An arginine on a strand, a short way along the chain from a loop proline, marks the site on this target, a tRNA-binding protein from the Terrabacteria group. The binder is an antibody Fv. All structures and binding effects described here are computed rather than measured.

Target sequence: MGATSEDFQRLDIRVGKIVEVGELAQARKPSYRLTIDFGPLGRRRSVAAAKTNYGRDDLLNRQVVCVFNLPPRRVAGVLSEVLVLAATEADGTLRLLRPDTEAELGSQIT

Starting design: VH: QVQLVQSGAEVKKPGASVKVSCKAFGYTDLKSQMHWVRQAPGQGLEWVGWIYISTGVQRYAQKFQGRVTMTRDTSISTAYMELSRLRSDDTAVYYCARQLYDGGTLHFSWGQGTMVTVSS VL: DIQMTQSPSSVSASVGDRVTIACQASQYISGYLNWYQQRPGKAPQLLIYANKKLQSGVPSRFSGSGSGTDFTLTINSLQPEDFATYYCQQFYQHPWTFGGGTKLEIK

Backbone model:
Amino acid sequence: MGATSEDFQRLDIRVGKIVEVGELAQARKPSYRLTIDFGPLGRRRSVAAAKTNYGRDDLLNRQVVCVFNLPPRRVAGVLSEVLVLAATEADGTLRLLRPDTEAELGSQIT
Amino acid sequence: QVQLVQSGAEVKKPGASVKVSCKAFGYTDLKSQMHWVRQAPGQGLEWVGWIYISTGVQRYAQKFQGRVTMTRDTSISTAYMELSRLRSDDTAVYYCARQLYDGGTLHFSWGQGTMVTVSS
Amino acid sequence: DIQMTQSPSSVSASVGDRVTIACQASQYISGYLNWYQQRPGKAPQLLIYANKKLQSGVPSRFSGSGSGTDFTLTINSLQPEDFATYYCQQFYQHPWTFGGGTKLEIK
Repeated sequence: MGATSEDFQRLDIRVGKIVEVGELAQARKPSYRLTIDFGPLGRRRSVAAAKTNYGRDDLLNRQVVCVFNLPPRRVAGVLSEVLVLAATEADGTLRLLRPDTEAELGSQIT
Repeated sequence: QVQLVQSGAEVKKPGASVKVSCKAFGYTDLKSQMHWVRQAPGQGLEWVGWIYISTGVQRYAQKFQGRVTMTRDTSISTAYMELSRLRSDDTAVYYCARQLYDGGTLHFSWGQGTMVTVSS
Repeated sequence: DIQMTQSPSSVSASVGDRVTIACQASQYISGYLNWYQQRPGKAPQLLIYANKKLQSGVPSRFSGSGSGTDFTLTINSLQPEDFATYYCQQFYQHPWTFGGGTKLEIK
């Protein structure tokens, strides 16, 4: 049973920019608390297990690709409102997705 | 163009509940957020919360947490706001407003408002 | 919560005048600010979003300026249809909050 193009279109996938990076003391995996700017849609928080291969300076002002319309999750006491997309390597290392060149914040991924 | 039509005025006693509907005409967009904003007579605007139409995910202002429930029925393109344990300071016009940001264009449409009067 | 303070609460002006309306946030909100126009007996309408971007269909006589905590709505060459109440609103963090409004009246 395969996914349809309608299934894909149900996901709201947006470009955002990381504008704050904070520590997340009680997370099982090394993680950051992120604040992500989506332009006219405002700001959202997220939690990403990106600490093993990204420092704060690597993330700040970086564009990311996020799923915008999933139910929020509580992670280590923090509300994670959007899912930051990444390629996951065999050892669990995350490689964050971003536009090839800078895109307008809040742009849809289609 | 989306047009939003809200249910009619309501008069309620303290302690009751009210459910306001907001029906969308035009086209349904799964990526829309429906905001609810209220305005007491002679006063300014106050954000109550929003609901994401596709998933039903919602966010409420803390002031209303525990008293407000936002839902939607996508089969009839209608969003709802229910406010319980009403008190006199809940008397206001309640607006729905649809927000959609789509390819660099911001769509922001408002319903006509629903007057809710809470009096003994 | 972020408090939004508008001034003045009302202003009287004539057609053709230039009017400015101030909005101040209780904390830094960068440019995460919208302006709304509400005509008497009508729902609010989005006028300007993200501080400076005109909503579709809004005349160029409207403009937004400022940043951080201090913002201004400017109306150049006031028209009869501009007599309304104007609200600023921050979308920097939840809950989203509005200013108290500025009523623009005909002199």

Binder residues are labelled HC (heavy chain) or LC (light chain) and numbered sequentially along each chain. Every candidate is made from the template, the best design so far.

Q: What does LC Tyr32→Phe, in CDR-L1, do?

A: Predicted affinity falls sharply, and the template stays. The tyrosine lies against target Asp37, Gly42 and Arg43 and hydrogen-bonds to Asp37. Phenylalanine lacks the hydroxyl, so losing that bond may contribute, but the candidate cannot be placed reliably on the target.

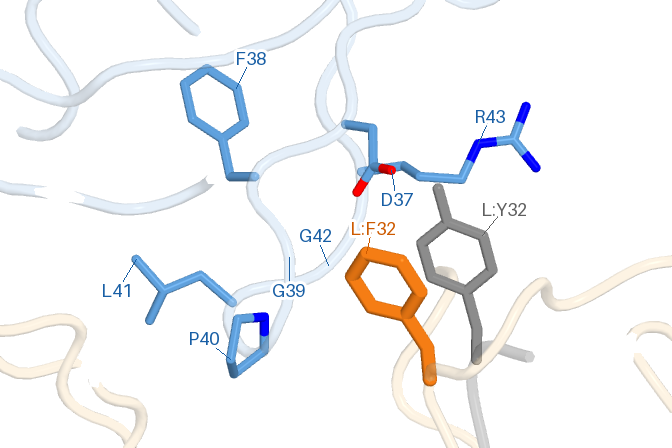
LC Tyr32→Phe laid onto the template's pose near target Asp37, Gly42 and Arg43, with the old side chain gray, the new one orange and the target's residues blue. Here and below, any dashes link polar atoms that lie close in one sampled model; the text follows the consensus of the predictions, so the two can differ.

Q: How does HC Tyr52→Phe, in CDR-H2, fare?

A: It is predicted to bind better and becomes the template. The ring gives up its hydrogen bond and packing with target Asp12 but stays against loop residues Phe68 and Asn69. A hydroxyl must shed water to enter an interface, and this one may not repay that cost.

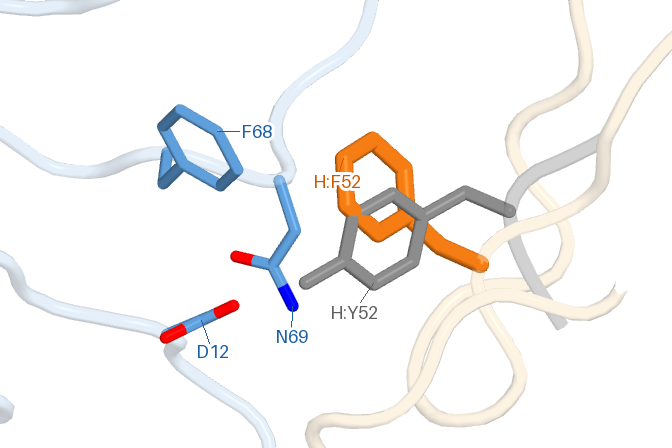
HC Tyr52→Phe with target Asp12, Phe68 and Asn69.

Q: With HC Phe52 in place, what comes of LC Tyr32→Phe?

A: The candidate badly underperforms in silico and is dropped. In the template, the tyrosine still hydrogen-bonds to target Asp37 and rests against Asp37 and Arg43. Without the hydroxyl there is again no trustworthy pose from which to read new contacts.

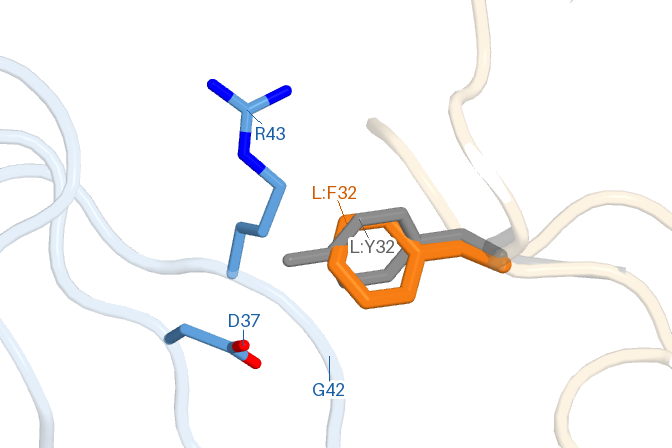
LC Tyr32→Phe laid onto the template's pose beside target Asp37, Gly42 and Arg43.

Q: What follows from HC Ser54→Asp/LC Phe91→Tyr?

A: Predicted affinity falls steeply, so neither change is kept. HC Asp54 in CDR-H2 hydrogen-bonds to target Asn69 as the serine does, and LC Tyr91 in CDR-L3 still covers target Pro40 and Gly42. HC Lys31 even gains a hydrogen bond to the backbone of target Gln9. These contacts do not explain the loss.

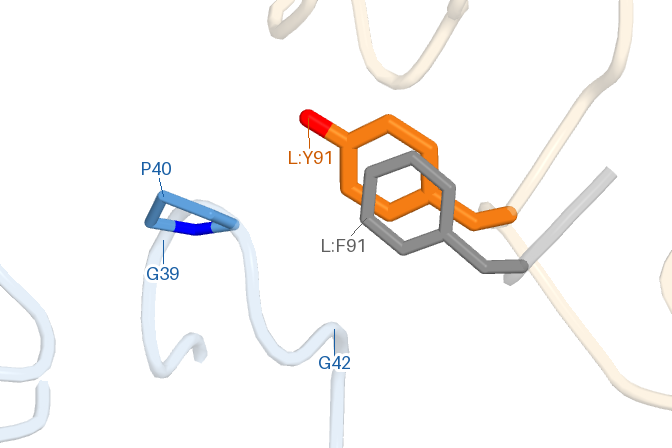
LC Phe91→Tyr with target Gly39, Pro40 and Gly42.

Q: How does LC Tyr92→Phe/LC Gln93→Asp, in CDR-L3, compare with the template?

A: It outperforms the template in silico, and both changes are carried forward. Either ring at LC 92 lies against target Arg43, and the hydrogen bond to that arginine now comes from the binder's backbone. Neither residue at LC 93 holds a lasting target contact, while HC Arg59 ends up near the like charge of target Arg45. The added acid might suit this arginine-rich strand from a distance, but neither change can be credited alone.

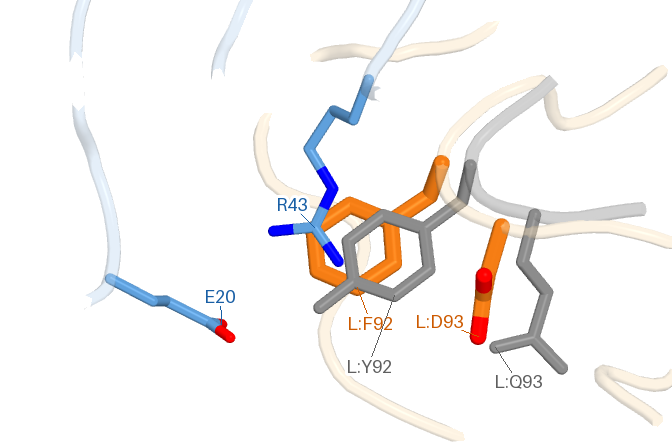
LC Tyr92→Phe/LC Gln93→Asp with target Glu20 and Arg43.

Q: What is the effect of LC Phe91→Gln?

A: The candidate is predicted to bind much worse and is set aside. Phenylalanine covers target Pro40 and Gly42, whereas glutamine only grazes them and Arg43. Neighbouring LC Phe92 also loses its backbone hydrogen bond to target Arg43. Proline and glycine probably offer a surface better matched by a flat ring than by a flexible polar chain.

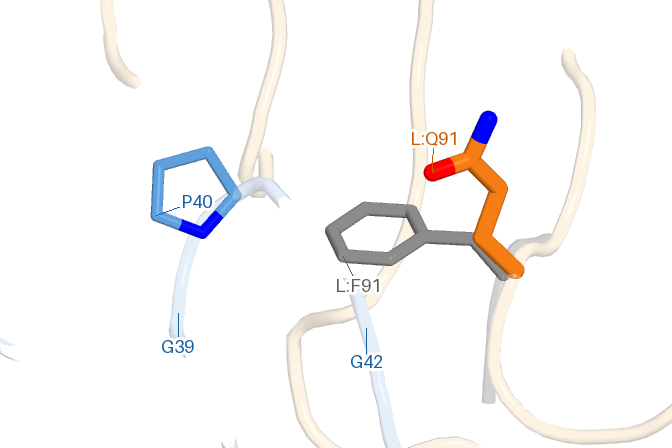
LC Phe91→Gln with target Gly39, Pro40 and Gly42.

Q: What happens with HC Arg59→Ser/LC Phe92→Asp?

A: Predicted affinity falls a long way, and the template stands. Serine in CDR-H2 gives up the arginine's salt bridge to target Glu81 and finds no steady partner. LC Asp92 forms a salt bridge with target Arg43, replacing the ring's packing and the backbone hydrogen bond. Either change, or both, could be responsible.

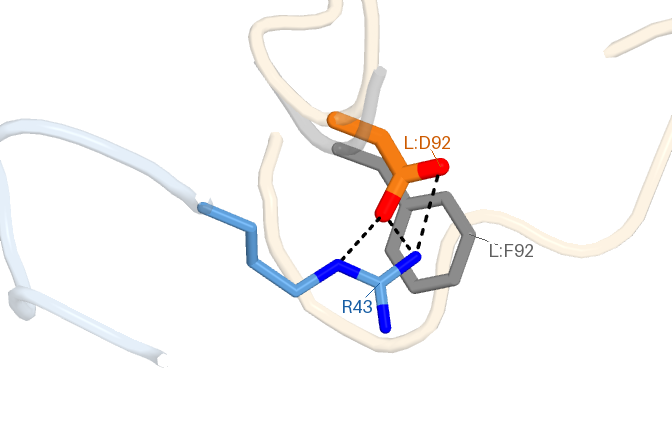
LC Phe92→Asp beside target Arg43.

Q: What about LC Phe92→Glu by itself?

A: It underperforms in silico by a wide margin and is not kept. Glutamate both lies along target Arg43 and pairs with its charge. LC Ser30 adds a hydrogen bond to that arginine, and LC Phe91 reaches target Leu41. The aromatic ring and the backbone hydrogen bond at LC 92 are gone, however, and they seem to be worth more here than a salt bridge, for which water competes.

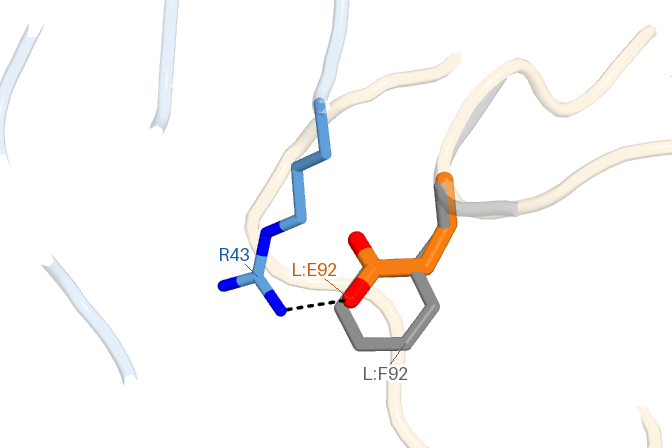
LC Phe92→Glu beside target Arg43.

Q: Where does LC Tyr49→Phe/LC Phe92→Gly leave the design?

A: It is predicted to bind worse, so the template is unchanged. Framework position LC 49 meets target Pro40 with either ring. Glycine at LC 92 has no side chain to lay against target Arg43 and loses the backbone hydrogen bond too, although LC Phe91 gains contact with target Leu41. The glycine is the likelier cause, but it is not tested alone.

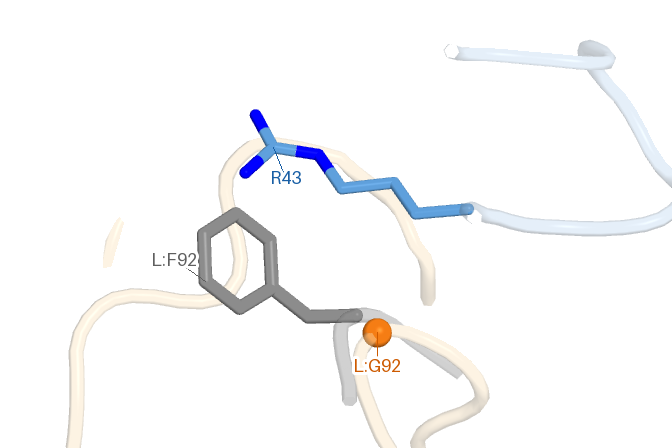
LC Phe92→Gly beside target Arg43.

Q: What does HC Asp102→Asn, in CDR-H3, bring?

A: Predicted affinity holds about level, and the template keeps its aspartate. That residue just brushes target Arg14 and Gln108, while asparagine settles against Gln108. Neither the charge nor the closer fit appears to matter much.

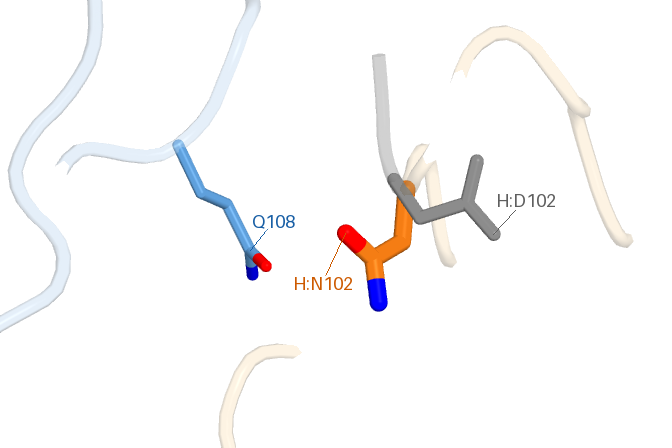
HC Asp102→Asn beside target Gln108.

Q: How does HC Phe52→Tyr/HC Tyr101→Ile turn out?

A: It is predicted to bind far worse and is discarded. In CDR-H3, isoleucine retains the backbone hydrogen bond to target Arg14 and the contact with Pro40 and Leu41, but lacks the tyrosine's reach to Gly106 and its hydrogen bond to Glu104. HC Tyr52 regains its bond to target Asp12 and leaves Asn69. The binder shifts, with HC Gln33 engaging target Leu41 while HC Ser54 and Thr55 lose their hydrogen bonds to target Asn69. Since the candidate also undoes an earlier gain, the isoleucine cannot take all the blame.

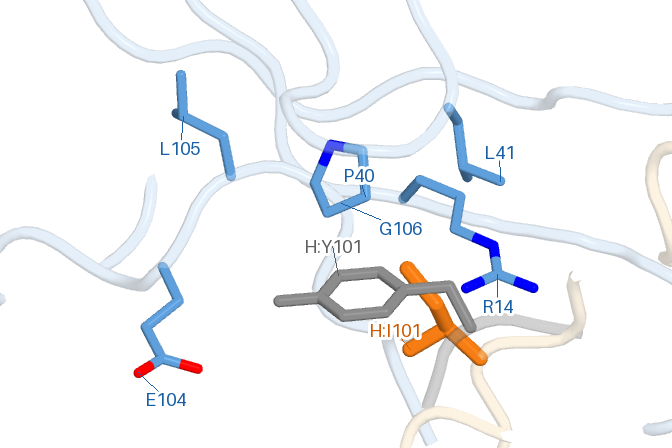
HC Tyr101→Ile with target Arg14, Pro40, Leu41, Glu104 and Gly106.

Q: What results from HC Gln33→Ile/HC Asp102→Thr?

A: The candidate roughly ties with the template in silico and does not replace it. Isoleucine in CDR-H1, like glutamine, only skims target Leu41, Arg44 and Phe68. Threonine turns a glancing contact with target Gln108 into a hydrogen bond, and HC Gln99 comes against target Leu41, with no evident net benefit.

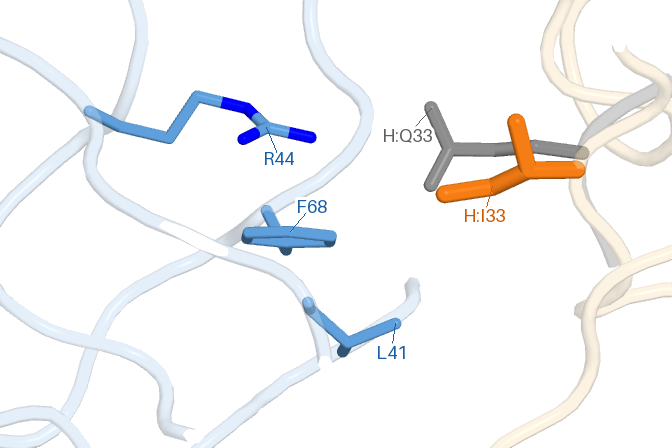
HC Gln33→Ile with target Leu41, Arg44 and Phe68.

Q: What comes of LC Tyr32→Phe/LC Trp96→Tyr?

A: Predicted affinity rises, making this the template. LC Phe32 loses the hydrogen bond to target Asp37 but sits against Asp37, Gly42 and Arg43. In CDR-L3, a tryptophan that scarcely reaches target Leu41 gives way to a tyrosine that hydrogen-bonds to Arg44. This new hold on the strand may make the LC 32 hydroxyl dispensable. However, LC Tyr96 is not tested alone, and LC Phe92 and Asp93 are also new since the earlier candidates with LC Phe32.

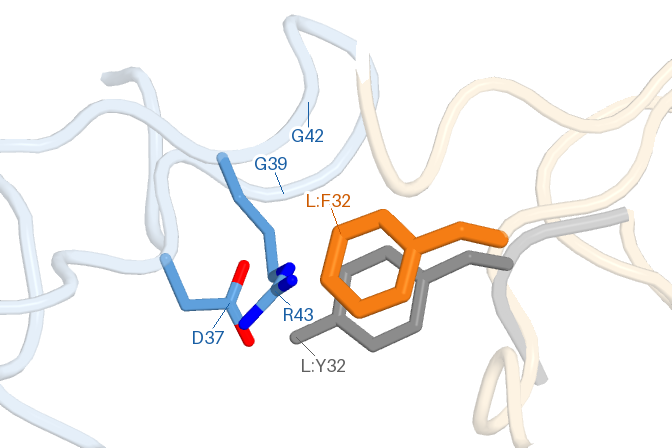
LC Tyr32→Phe with target Asp37, Gly39, Gly42 and Arg43.

Q: How does HC Gln33→Arg/HC Gln99→Leu fare?

A: A large fall in predicted affinity rules it out. In the template, HC Gln99 in CDR-H3 hydrogen-bonds to the backbone of target Pro40, which a leucine side chain cannot do. HC Gln33 lightly touches target Leu41, Arg44 and Phe68, so an arginine there might be repelled by Arg44. Both ideas are tentative because the candidate has no dependable pose.

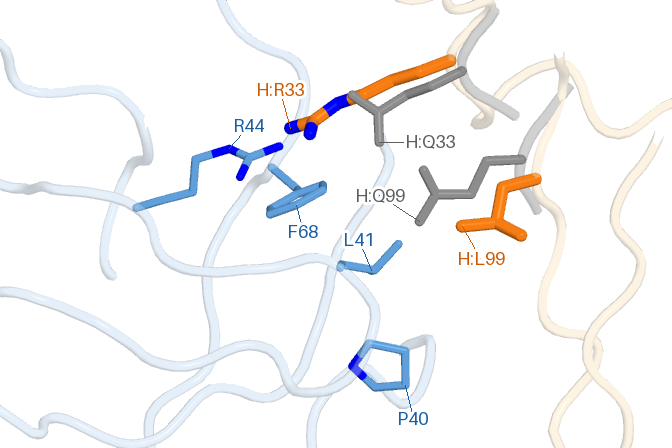
HC Gln33→Arg/HC Gln99→Leu laid onto the template's pose near target Pro40, Leu41, Arg44 and Phe68.

Q: What does LC Phe91→Tyr do on its own?

A: Predicted binding is essentially unchanged, and phenylalanine stays. Both rings cover target Pro40 and Gly42. This suggests that HC Ser54→Asp drives the loss in the earlier pairing, though the templates differ.

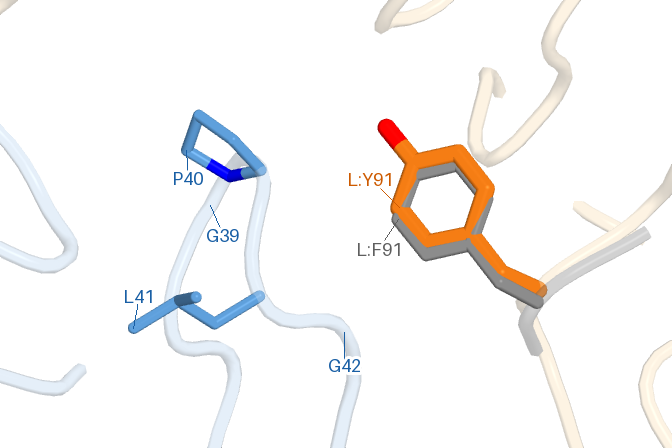
LC Phe91→Tyr with target Gly39, Pro40, Leu41 and Gly42.

Q: What is the effect of LC Phe92→Tyr?

A: The two perform about equally in silico, so the template remains. Tyrosine preserves both the packing and the backbone hydrogen bond with target Arg43. The ring seems to matter more than the hydroxyl, which leaves open a role for LC Asp93 in the earlier gain.

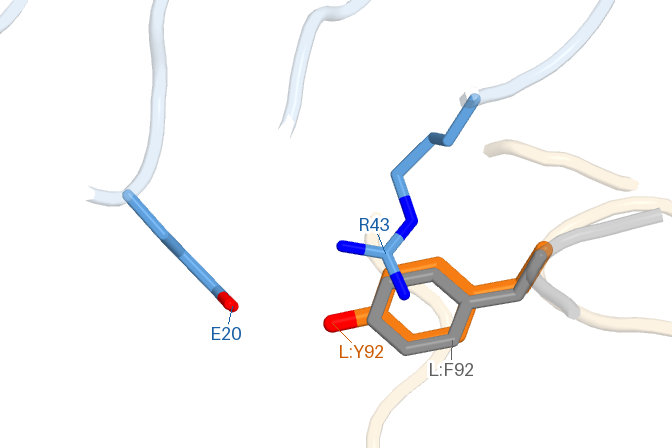
LC Phe92→Tyr with target Glu20 and Arg43.

The best design overall carries HC Tyr52→Phe/LC Tyr32→Phe/LC Tyr92→Phe/LC Gln93→Asp/LC Trp96→Tyr. It is predicted to bind far better than the starting design, and its interface is modelled with confidence.

Final design: VH: QVQLVQSGAEVKKPGASVKVSCKAFGYTDLKSQMHWVRQAPGQGLEWVGWIFISTGVQRYAQKFQGRVTMTRDTSISTAYMELSRLRSDDTAVYYCARQLYDGGTLHFSWGQGTMVTVSS VL: DIQMTQSPSSVSASVGDRVTIACQASQYISGFLNWYQQRPGKAPQLLIYANKKLQSGVPSRFSGSGSGTDFTLTINSLQPEDFATYYCQQFFDHPYTFGGGTKLEIK

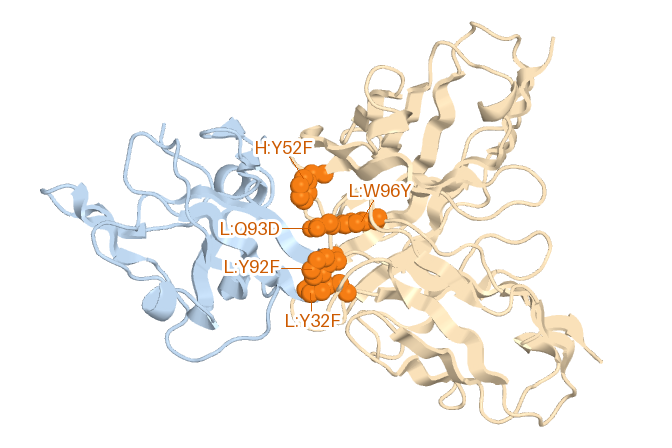
The whole final complex, with the target pale blue, the binder pale orange and the side chains that differ from the start as orange spheres.

Against this target, the predictions favor aromatic rings along the stretch from Asp37 to Arg44. Phenylalanine or tyrosine serves at LC 91, over target Pro40 and Gly42, and at LC 92, against target Arg43. LC 32 places another ring by target Asp37, with phenylalanine favored only in the design where LC Tyr96 also bonds to target Arg44.

On the heavy chain, the predictions favor Phe52 against target Phe68 and Asn69, and Tyr101 spanning target Arg14, Pro40, Leu41 and Glu104. Polar contacts from HC Ser54 to target Asn69, HC Arg59 to target Glu81 and HC Gln99 to the backbone of target Pro40 look worth keeping, although these residues, like HC Tyr101, are changed only in paired candidates. HC 102 tolerates the small polar residues tried.

The predictions argue against replacing the CDR-L3 rings at LC 91 and 92 with glutamine, an acid or glycine, even for a salt bridge to target Arg43, and against removing the LC 32 hydroxyl as a lone change.